# Substitutions in a minibinder against phenylphosphate carboxylase subunit delta

The starting design was a 73-residue minibinder modelled against the delta subunit of a bacterial phenylphosphate carboxylase.

Target sequence: MPGDGYTKSNKVVDIKALVLDVDGVLTDSMIYITDEGVELKAFNARDGHGIRMLMRAGIVVAMITGRMSGALKHRAKELGIEHVIEGSLDKGKSIKEVADRLGIGLKEIAYMGDDVVDLPAMSVCGFSIAPSDAMDEVKARADIITRLPGGKGAVREAIDIILKSKGLYHKVMARYGV

Starting binder sequence: MPKQYYVVVEHKGKRFALLYNENSNSLIYLGALDGGSAADAADFDLDDVDEAEIDEAIAEAKREGRYFDIDDL

Folding the sequences together gives this model.
């Protein structure tokens, strides 16, 4: 409640990287498995455009997932994302690894997750984000909850918040005549 | 919709947007208003704003039902 020791504010302007969980954040959490054991993923095109916009603004995008996926490898390559940790057993350890590789502090990282396995990363990052359909335990601990659900524009919404908060939205949008 | 309120505070003659997330009791700086620049955003420090002013701004936002909407940024 007001006046009762708010969680100390982190400035979105200080964020230098956005780290994304994949399933339930970039996707809608559905796993499609064929009779041959092939997994399919469906990614949102507007999220992809947002990721490109954020990278043009000089903010690094990275991904951490507990799964191994050929579909993810293709998506990361097509978006130009260089920092992908697959097969993560401990996302708290993995986000520290991303911070070390980038030469930045954990408080300069925004992390977006949807399930309890994301909580170790969310608890140490500078700005935590959950999509609207995230698990209740995750939403209770996120700094911001998007209106849109995972795989349905939540990542684009988070990116727009970051760009607007940093005063970079108009600069990125200028090439589109807006 | 989660209870996330759009909160406005004035500091040094400029207005700043905050998000109060009632679920986590978090207060997050979102950006400067009124055509604020990246320099204005970088210079803003929530610790420089009187806590009583923040408390009142939150209470007002809640009383008026001012839920966060990204289009307000």
């Amino acid at each position: 409640m007001p006046g009762d020791g708010y969680t100390k504010s982190n400035k979105v302007v200080d964020i230098k990287a956005l780290v994304l969980d994949v399933d339930g954040v970039l996707t809608d959490s559905m796993i499609y498995i064929t009779d041959e054991g092939v997994e399919l993923k469906a990614f949102n095109a507007r999220d992809g455009h947002g990721i490109r916009m954020l990278m043009r603004a000089g903010i690094v995008v990275a991904m951490i997932t507990g799964r191994m996926s050929g579909a993810l490898k293709h998506r990361a390559k097509e978006l130009g994302i260089e920092h992908v940790i697959e097969g993560s057993l401990d996302k708290g350890k993995s986000i520290k690894e991303v911070a070390d590789r980038l030469g930045i502090g954990l408080k300069e990282i925004a992390y977006m997750g949807d399930d309890v396995v994301d909580l170790p990363a969310m608890s140490v990052c500078g700005f935590s984000i959950a999509p609207s359909d995230a698990m209740d335990e995750v939403k209770a601990r996120a700094d911001i909850i998007t209106r849109l659900p995972g795989g349905k524009g939540a990542v684009r919404e988070a990116i727009d918040i970051i760009l607007k908060s940093k005063g970079l939205y108009h600069k990125v949008m200028a090439r589109y005549g807006v | 919709m989660p209870k996330q309120y759009y909160v406005v505070v004035e500091h040094k003659g400029k207005r700043f947007a905050l998000l109060y997330n009632e679920n986590s009791n978090s207060l997050i700086y979102l950006g400067a208003l009124d055509g604020g620049s990246a320099a204005d955003a970088a210079d803003f420090d929530l610790d420089d704003v009187d806590e009583a002013e923040i408390d009142e701004a939150i209470a007002e936002a809640k009383r008026e039902g001012r839920y966060f909407d990204i289009d307000d940024l």

The binder's third strand ran alongside the target's N-terminal loop, making backbone hydrogen bonds there, while binder Y20, L27 and I58 gathered around target Y6. Binder Q4, L19, N21 and S24 met a second stretch of the target, from R141 to I145. Near the binder's C terminus, F68, I70 and L73 rested against the target helix bearing I161 and K164.

All structures, and all judgments of how a change affected binding, were computed rather than measured. Each mutant was compared with the parent sequence, meaning the best design up to that point. Substitutions always refer to the binder.

## A38G and L73Y

With A38G in the first helix and L73Y at the C terminus, predicted binding was essentially unchanged. A38 had only grazed target K166, so glycine gave up little. Tyrosine preserved the leucine's contact with target K164 and added packing and a hydrogen bond to target S165, without evident benefit. The parent sequence was retained.

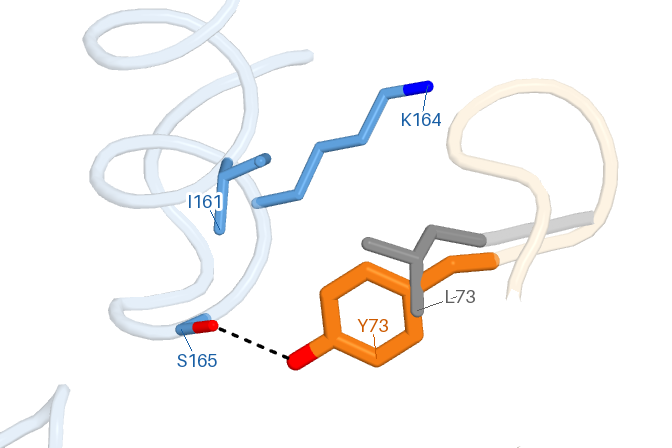
L73Y beside target I161, K164 and S165, with the old side chain gray, the new one orange and target residues blue. Only one of the repeated predictions is pictured each time, with dashes for its possible hydrogen bonds; the description keeps to bonds found in a majority of the models.

## L19R and A41V

Combining L19R in the second strand with A41V in the first helix greatly reduced predicted binding. L19 had lain against target I144, whereas A41 made only glancing contacts. The mutant could not be placed reliably. A charge beside a hydrophobic isoleucine is a plausible cause, although crowding by valine may have contributed.

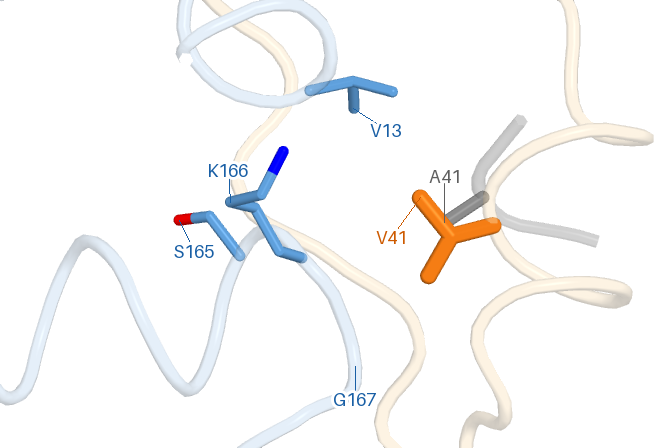
A41V with target V13, S165, K166 and G167.

## L46P and L73K

Predicted binding was reduced by the loop substitutions L46P and L73K. L46 had no stable target contact, and L73 had leaned on target K164. No dependable pose emerged, but proline may have constrained its loop, and the new lysine may have been repelled by target K164.

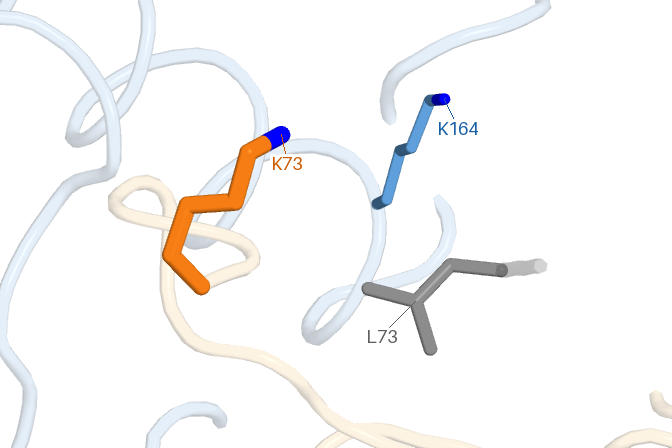
L73K near target K164, with the mutant overlaid on the parent's pose.

## M1Y and N21L

The mutant carrying M1Y at the N terminus and N21L in the second strand showed reduced predicted binding. M1 had touched target R147, and N21 had hydrogen-bonded to the backbone of target A142 and D143. The new arrangement was uncertain. A leucine side chain cannot form those bonds, which may explain part of the loss.

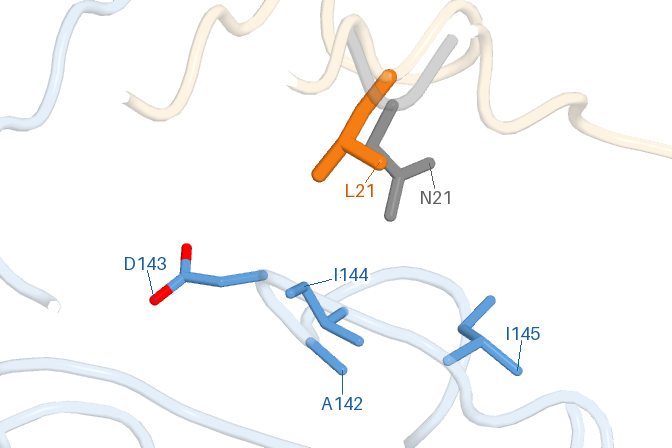
N21L beside target A142, D143, I144 and I145.

## Q4Y and L73E

Q4Y in the first strand, together with terminal L73E, sharply reduced predicted binding. Q4 had both nestled against target I145 and hydrogen-bonded to its backbone, a geometry that tyrosine might not reproduce. Glutamate could in principle attract target K164, but it replaced a nonpolar contact there. Without a trustworthy pose, neither explanation could be checked.

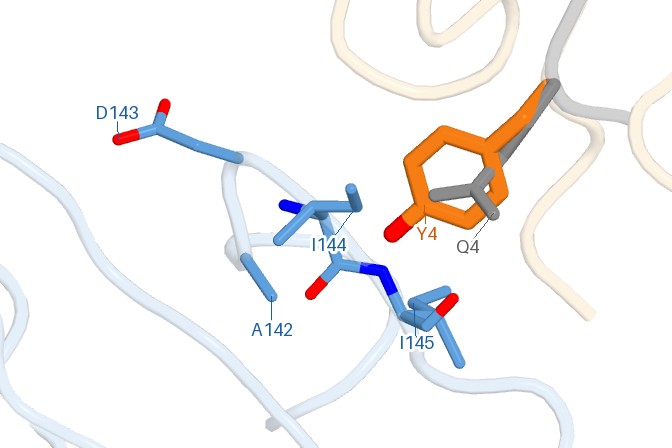
Q4Y near target A142 to I145, with the mutant superimposed on the parent's pose.

## L30I and D47E

L30I in the third strand and D47E in a loop left predicted binding about the same. Position 30 kept its hydrogen bond to target S165, which used the binder's backbone. Glutamate lost the aspartate's salt bridge to target K8, and binder M1 left target R147, suggesting that neither contact was essential. The substitutions were not kept.

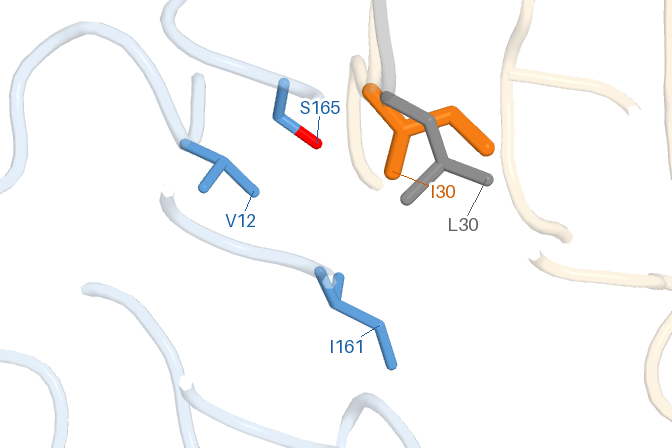
L30I among target V12, I161 and S165.

## N25Y and G31K

Predicted binding improved with N25Y and G31K, both in the third strand. Y25 kept the backbone hydrogen bond to target T7 but lost the asparagine's packing against target Y6, while K31 only brushed target K164 and S165. Binder N23 gained contact with target I145, although binder M1, L30 and D55 each lost an interaction. These contacts did not readily explain the gain. The mutant became the parent sequence.

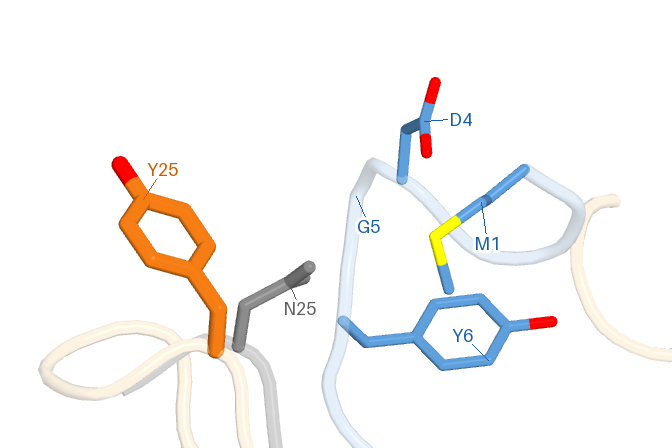
N25Y with target M1, D4, G5 and Y6.

## Q4Y and S24T

Pairing Q4Y with the loop substitution S24T greatly reduced predicted binding. S24 had fitted against target R141 and hydrogen-bonded to the backbone of target A142, where threonine's extra methyl group might be awkward. The mutant had no reliable pose. A second large loss involving Q4Y pointed toward the glutamine's hold on target I145, without isolating it.

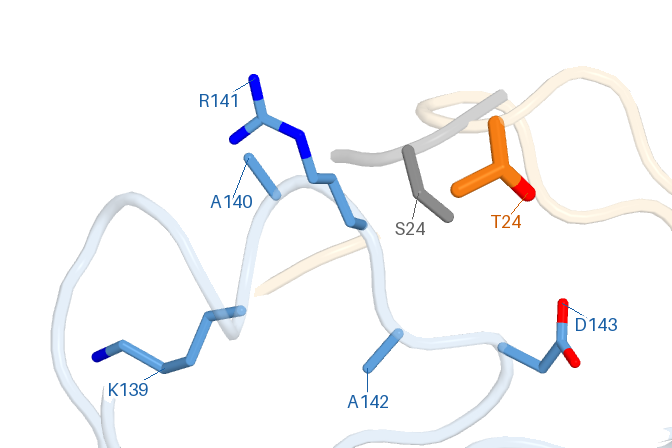
S24T alongside target K139 to D143.

## S26R and A38E

S26R in the third strand and A38E in the first helix improved predicted binding. Serine had hydrogen-bonded to target D143. The longer, positively charged arginine formed a salt bridge with that aspartate, lay against target T7 and reached the backbone of target R141. E38 only skimmed target K166, so arginine seemed the likelier contributor. Elsewhere, binder S24 gained contact with target A140, while binder D69 lost a salt bridge to target R147. Both substitutions were carried forward.

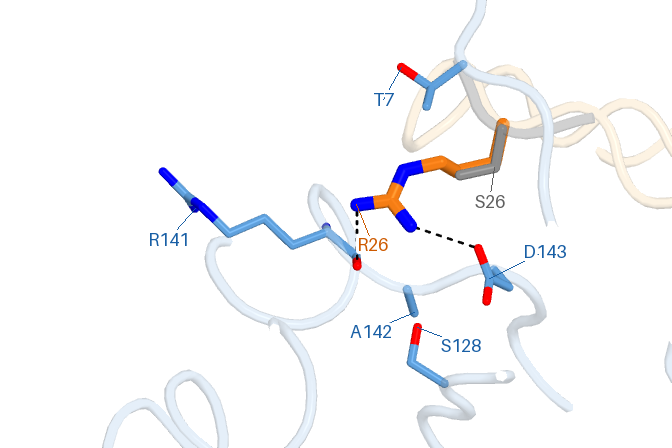
S26R with target T7, S128, R141, A142 and D143.

## Q4I and E51P

A large reduction in predicted binding followed Q4I and E51P. Isoleucine could not supply the glutamine's side-chain hydrogen bond to target I145. Proline removed the charge that had paired with target K8 and may also have disturbed the binder's second helix. The complex was too uncertain to show which mattered more.

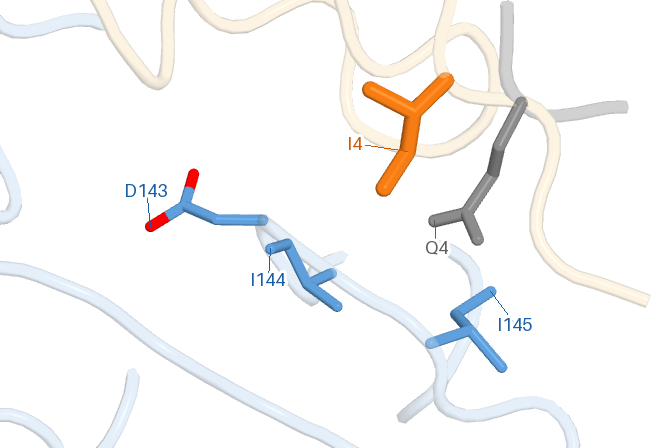
Q4I beside target D143, I144 and I145.

## L27S and F68M

Predicted binding fell steeply with L27S in the third strand and F68M in the C-terminal loop. L27 had pressed against target Y6 while its backbone paired with target T7 and S9, and F68 had covered target I161. No convincing pose was found. Small, polar serine and flexible methionine probably supported these hydrophobic contacts less well.

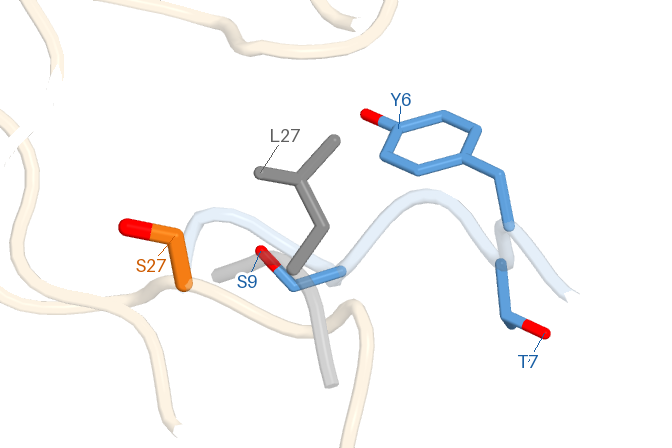
L27S with target Y6, T7 and S9.

## R26K and L30Q

The third-strand substitutions R26K and L30Q strongly reduced predicted binding. R26 had linked target T7, R141 and D143, while L30 sat lightly against target V12, I144 and S165. The mutant's placement was unresolved. Lysine preserved the charge but lacked arginine's branched hydrogen-bonding group, and glutamine may have been too polar for its surroundings.

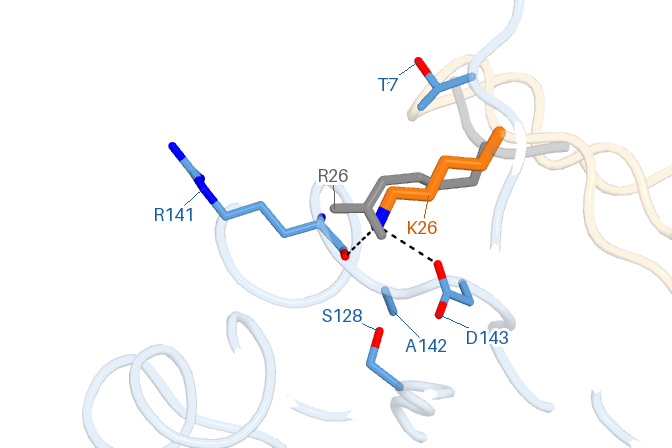
R26K among target T7, S128, R141, A142 and D143.

## L27F and E38R

With L27F and E38R, predicted binding was greatly reduced. Phenylalanine still touched target Y6, but its backbone no longer paired with target T7 and S9, and binder Y25 also lost its bond to target T7. The larger ring may have pushed the strand away from the target loop. Arginine at position 38 made no lasting contact and may have been repelled by target K166.

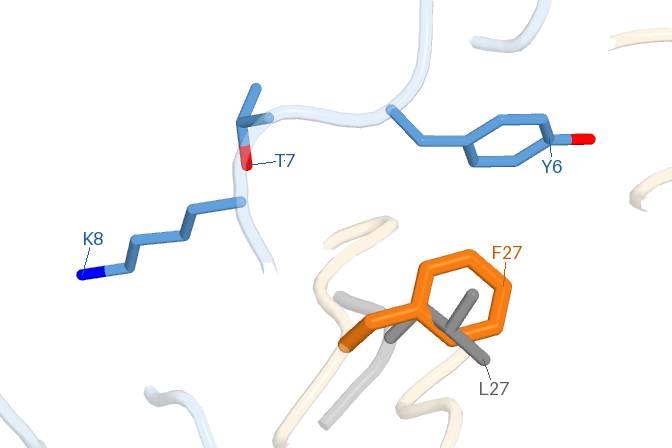
L27F next to target Y6, T7 and K8.

## L30A and E51D

L30A and E51D together caused a large reduction in predicted binding. D51 kept the salt bridge to target K8 and added a hydrogen bond to target Y6, while the backbone of A30 bonded to target S165. These gains did not account for the result. One possibility is that the leucine's bulk had supported the binder's own structure.

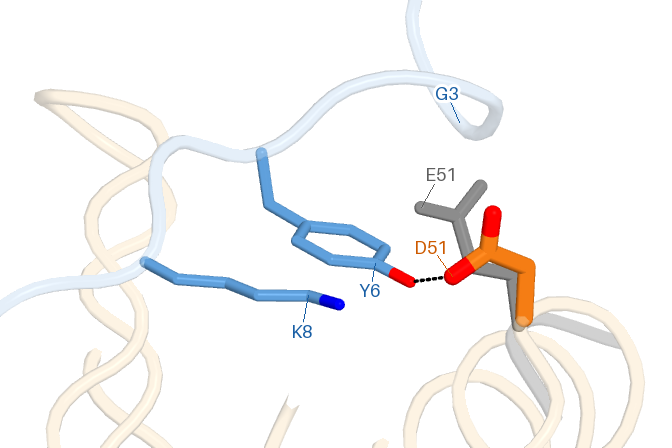
E51D with target G3, Y6 and K8.

## R26T and D43E

Predicted binding was reduced when R26T accompanied D43E in the first helix. Threonine made only faint contacts where arginine had formed a salt bridge to target D143 and a hydrogen bond to target R141. E43 scarcely reached target K11. The loss of arginine's reach and charge probably outweighed the contacts gained elsewhere.

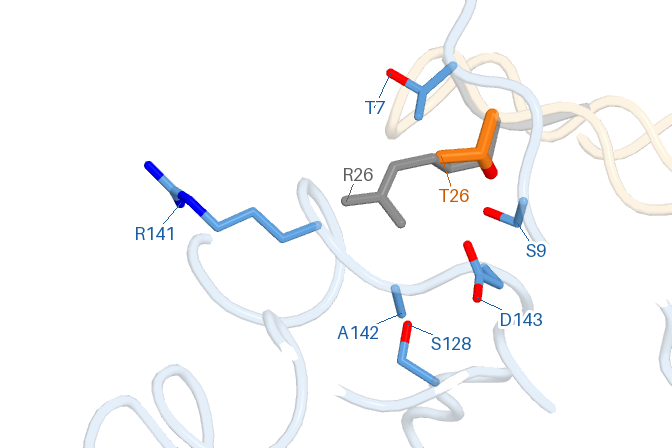
R26T near target T7, S9, R141 and D143.

## Y29V and E51K

Y29V in the third strand and E51K in the second helix gave improved predicted binding. Tyrosine had only grazed the target loop. Valine, whose branched side chain favors strands, settled against target K11 and paired its backbone with target V12. K51 gave up the salt bridge to target K8, and binder R26 lost its bond to target R141, but binder E38 now met target V13 and formed a salt bridge with target K166. A closer fit of the strand and first helix may explain the gain. Both substitutions entered the parent sequence.

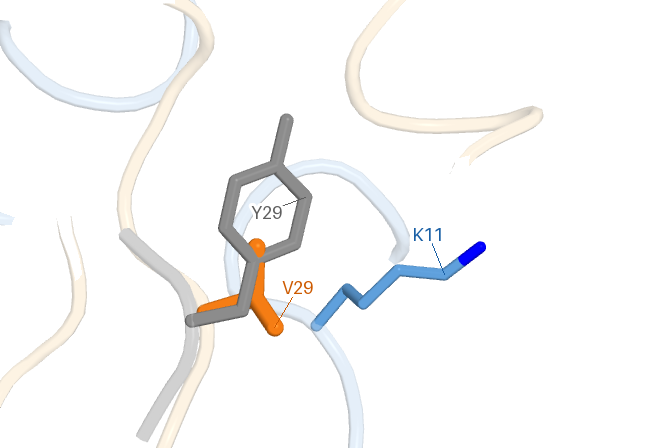
Y29V beside target K11.

## R26S and V29P

Restoring serine with R26S, alongside V29P, reduced predicted binding. Proline retained the valine's contacts with target K11 and V12. Serine hydrogen-bonded to target D143 but lacked the salt bridge and the contact with target T7. This again suggested a preference for arginine, although proline may also have strained the strand. The parent sequence was retained.

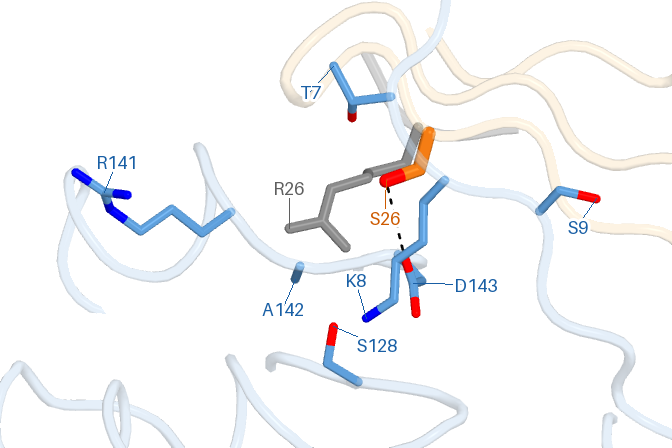
R26S with target T7, K8, S9, R141 and D143.

## The design with N25Y, S26R, Y29V, G31K, A38E and E51K

The best design carried these six substitutions. Its predicted binding was greatly improved over the start, and its interface was modelled with confidence.

Final binder sequence: MPKQYYVVVEHKGKRFALLYNENSYRLIVLKALDGGSEADAADFDLDDVDKAEIDEAIAEAKREGRYFDIDDL

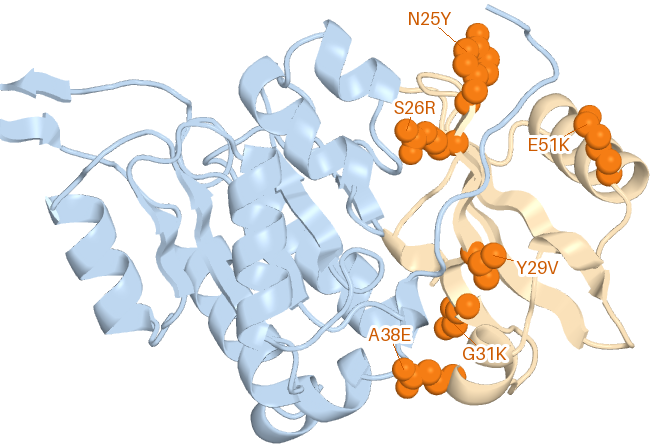
The final complex, with the target pale blue, the binder pale orange and side chains that differ from the start as orange spheres.

## What this target wants from a binder

Because substitutions came in pairs, preferences at single positions remain inferences. The predictions favor a binder strand whose backbone pairs with target T7, S9 and V12 through positions 25, 27 and 29. Along it, they favor arginine at 26 for target D143, leucine at 27 against target Y6, valine at 29 beside target K11, and leucine or isoleucine at 30. Binder Y25 and K31 were favored together, for unclear reasons.

Around that strand, the predictions favor the amides of binder Q4 and N21, which hydrogen-bond to the target backbone at I145 and at A142 and D143, respectively. They also favor keeping hydrophobic L19 against target I144, F68 against target I161, and a large uncharged residue at 73 near target K164. Glutamate at binder position 38 complements target K166, whereas an acid at 51 appears dispensable.

The predictions argue against replacing binder Q4 or R26, changing the size of L27, putting a small or polar residue at 30, or introducing charge at 19 or 73. Every mutant with a new proline also had reduced predicted binding, and added contacts alone were no guarantee of improvement.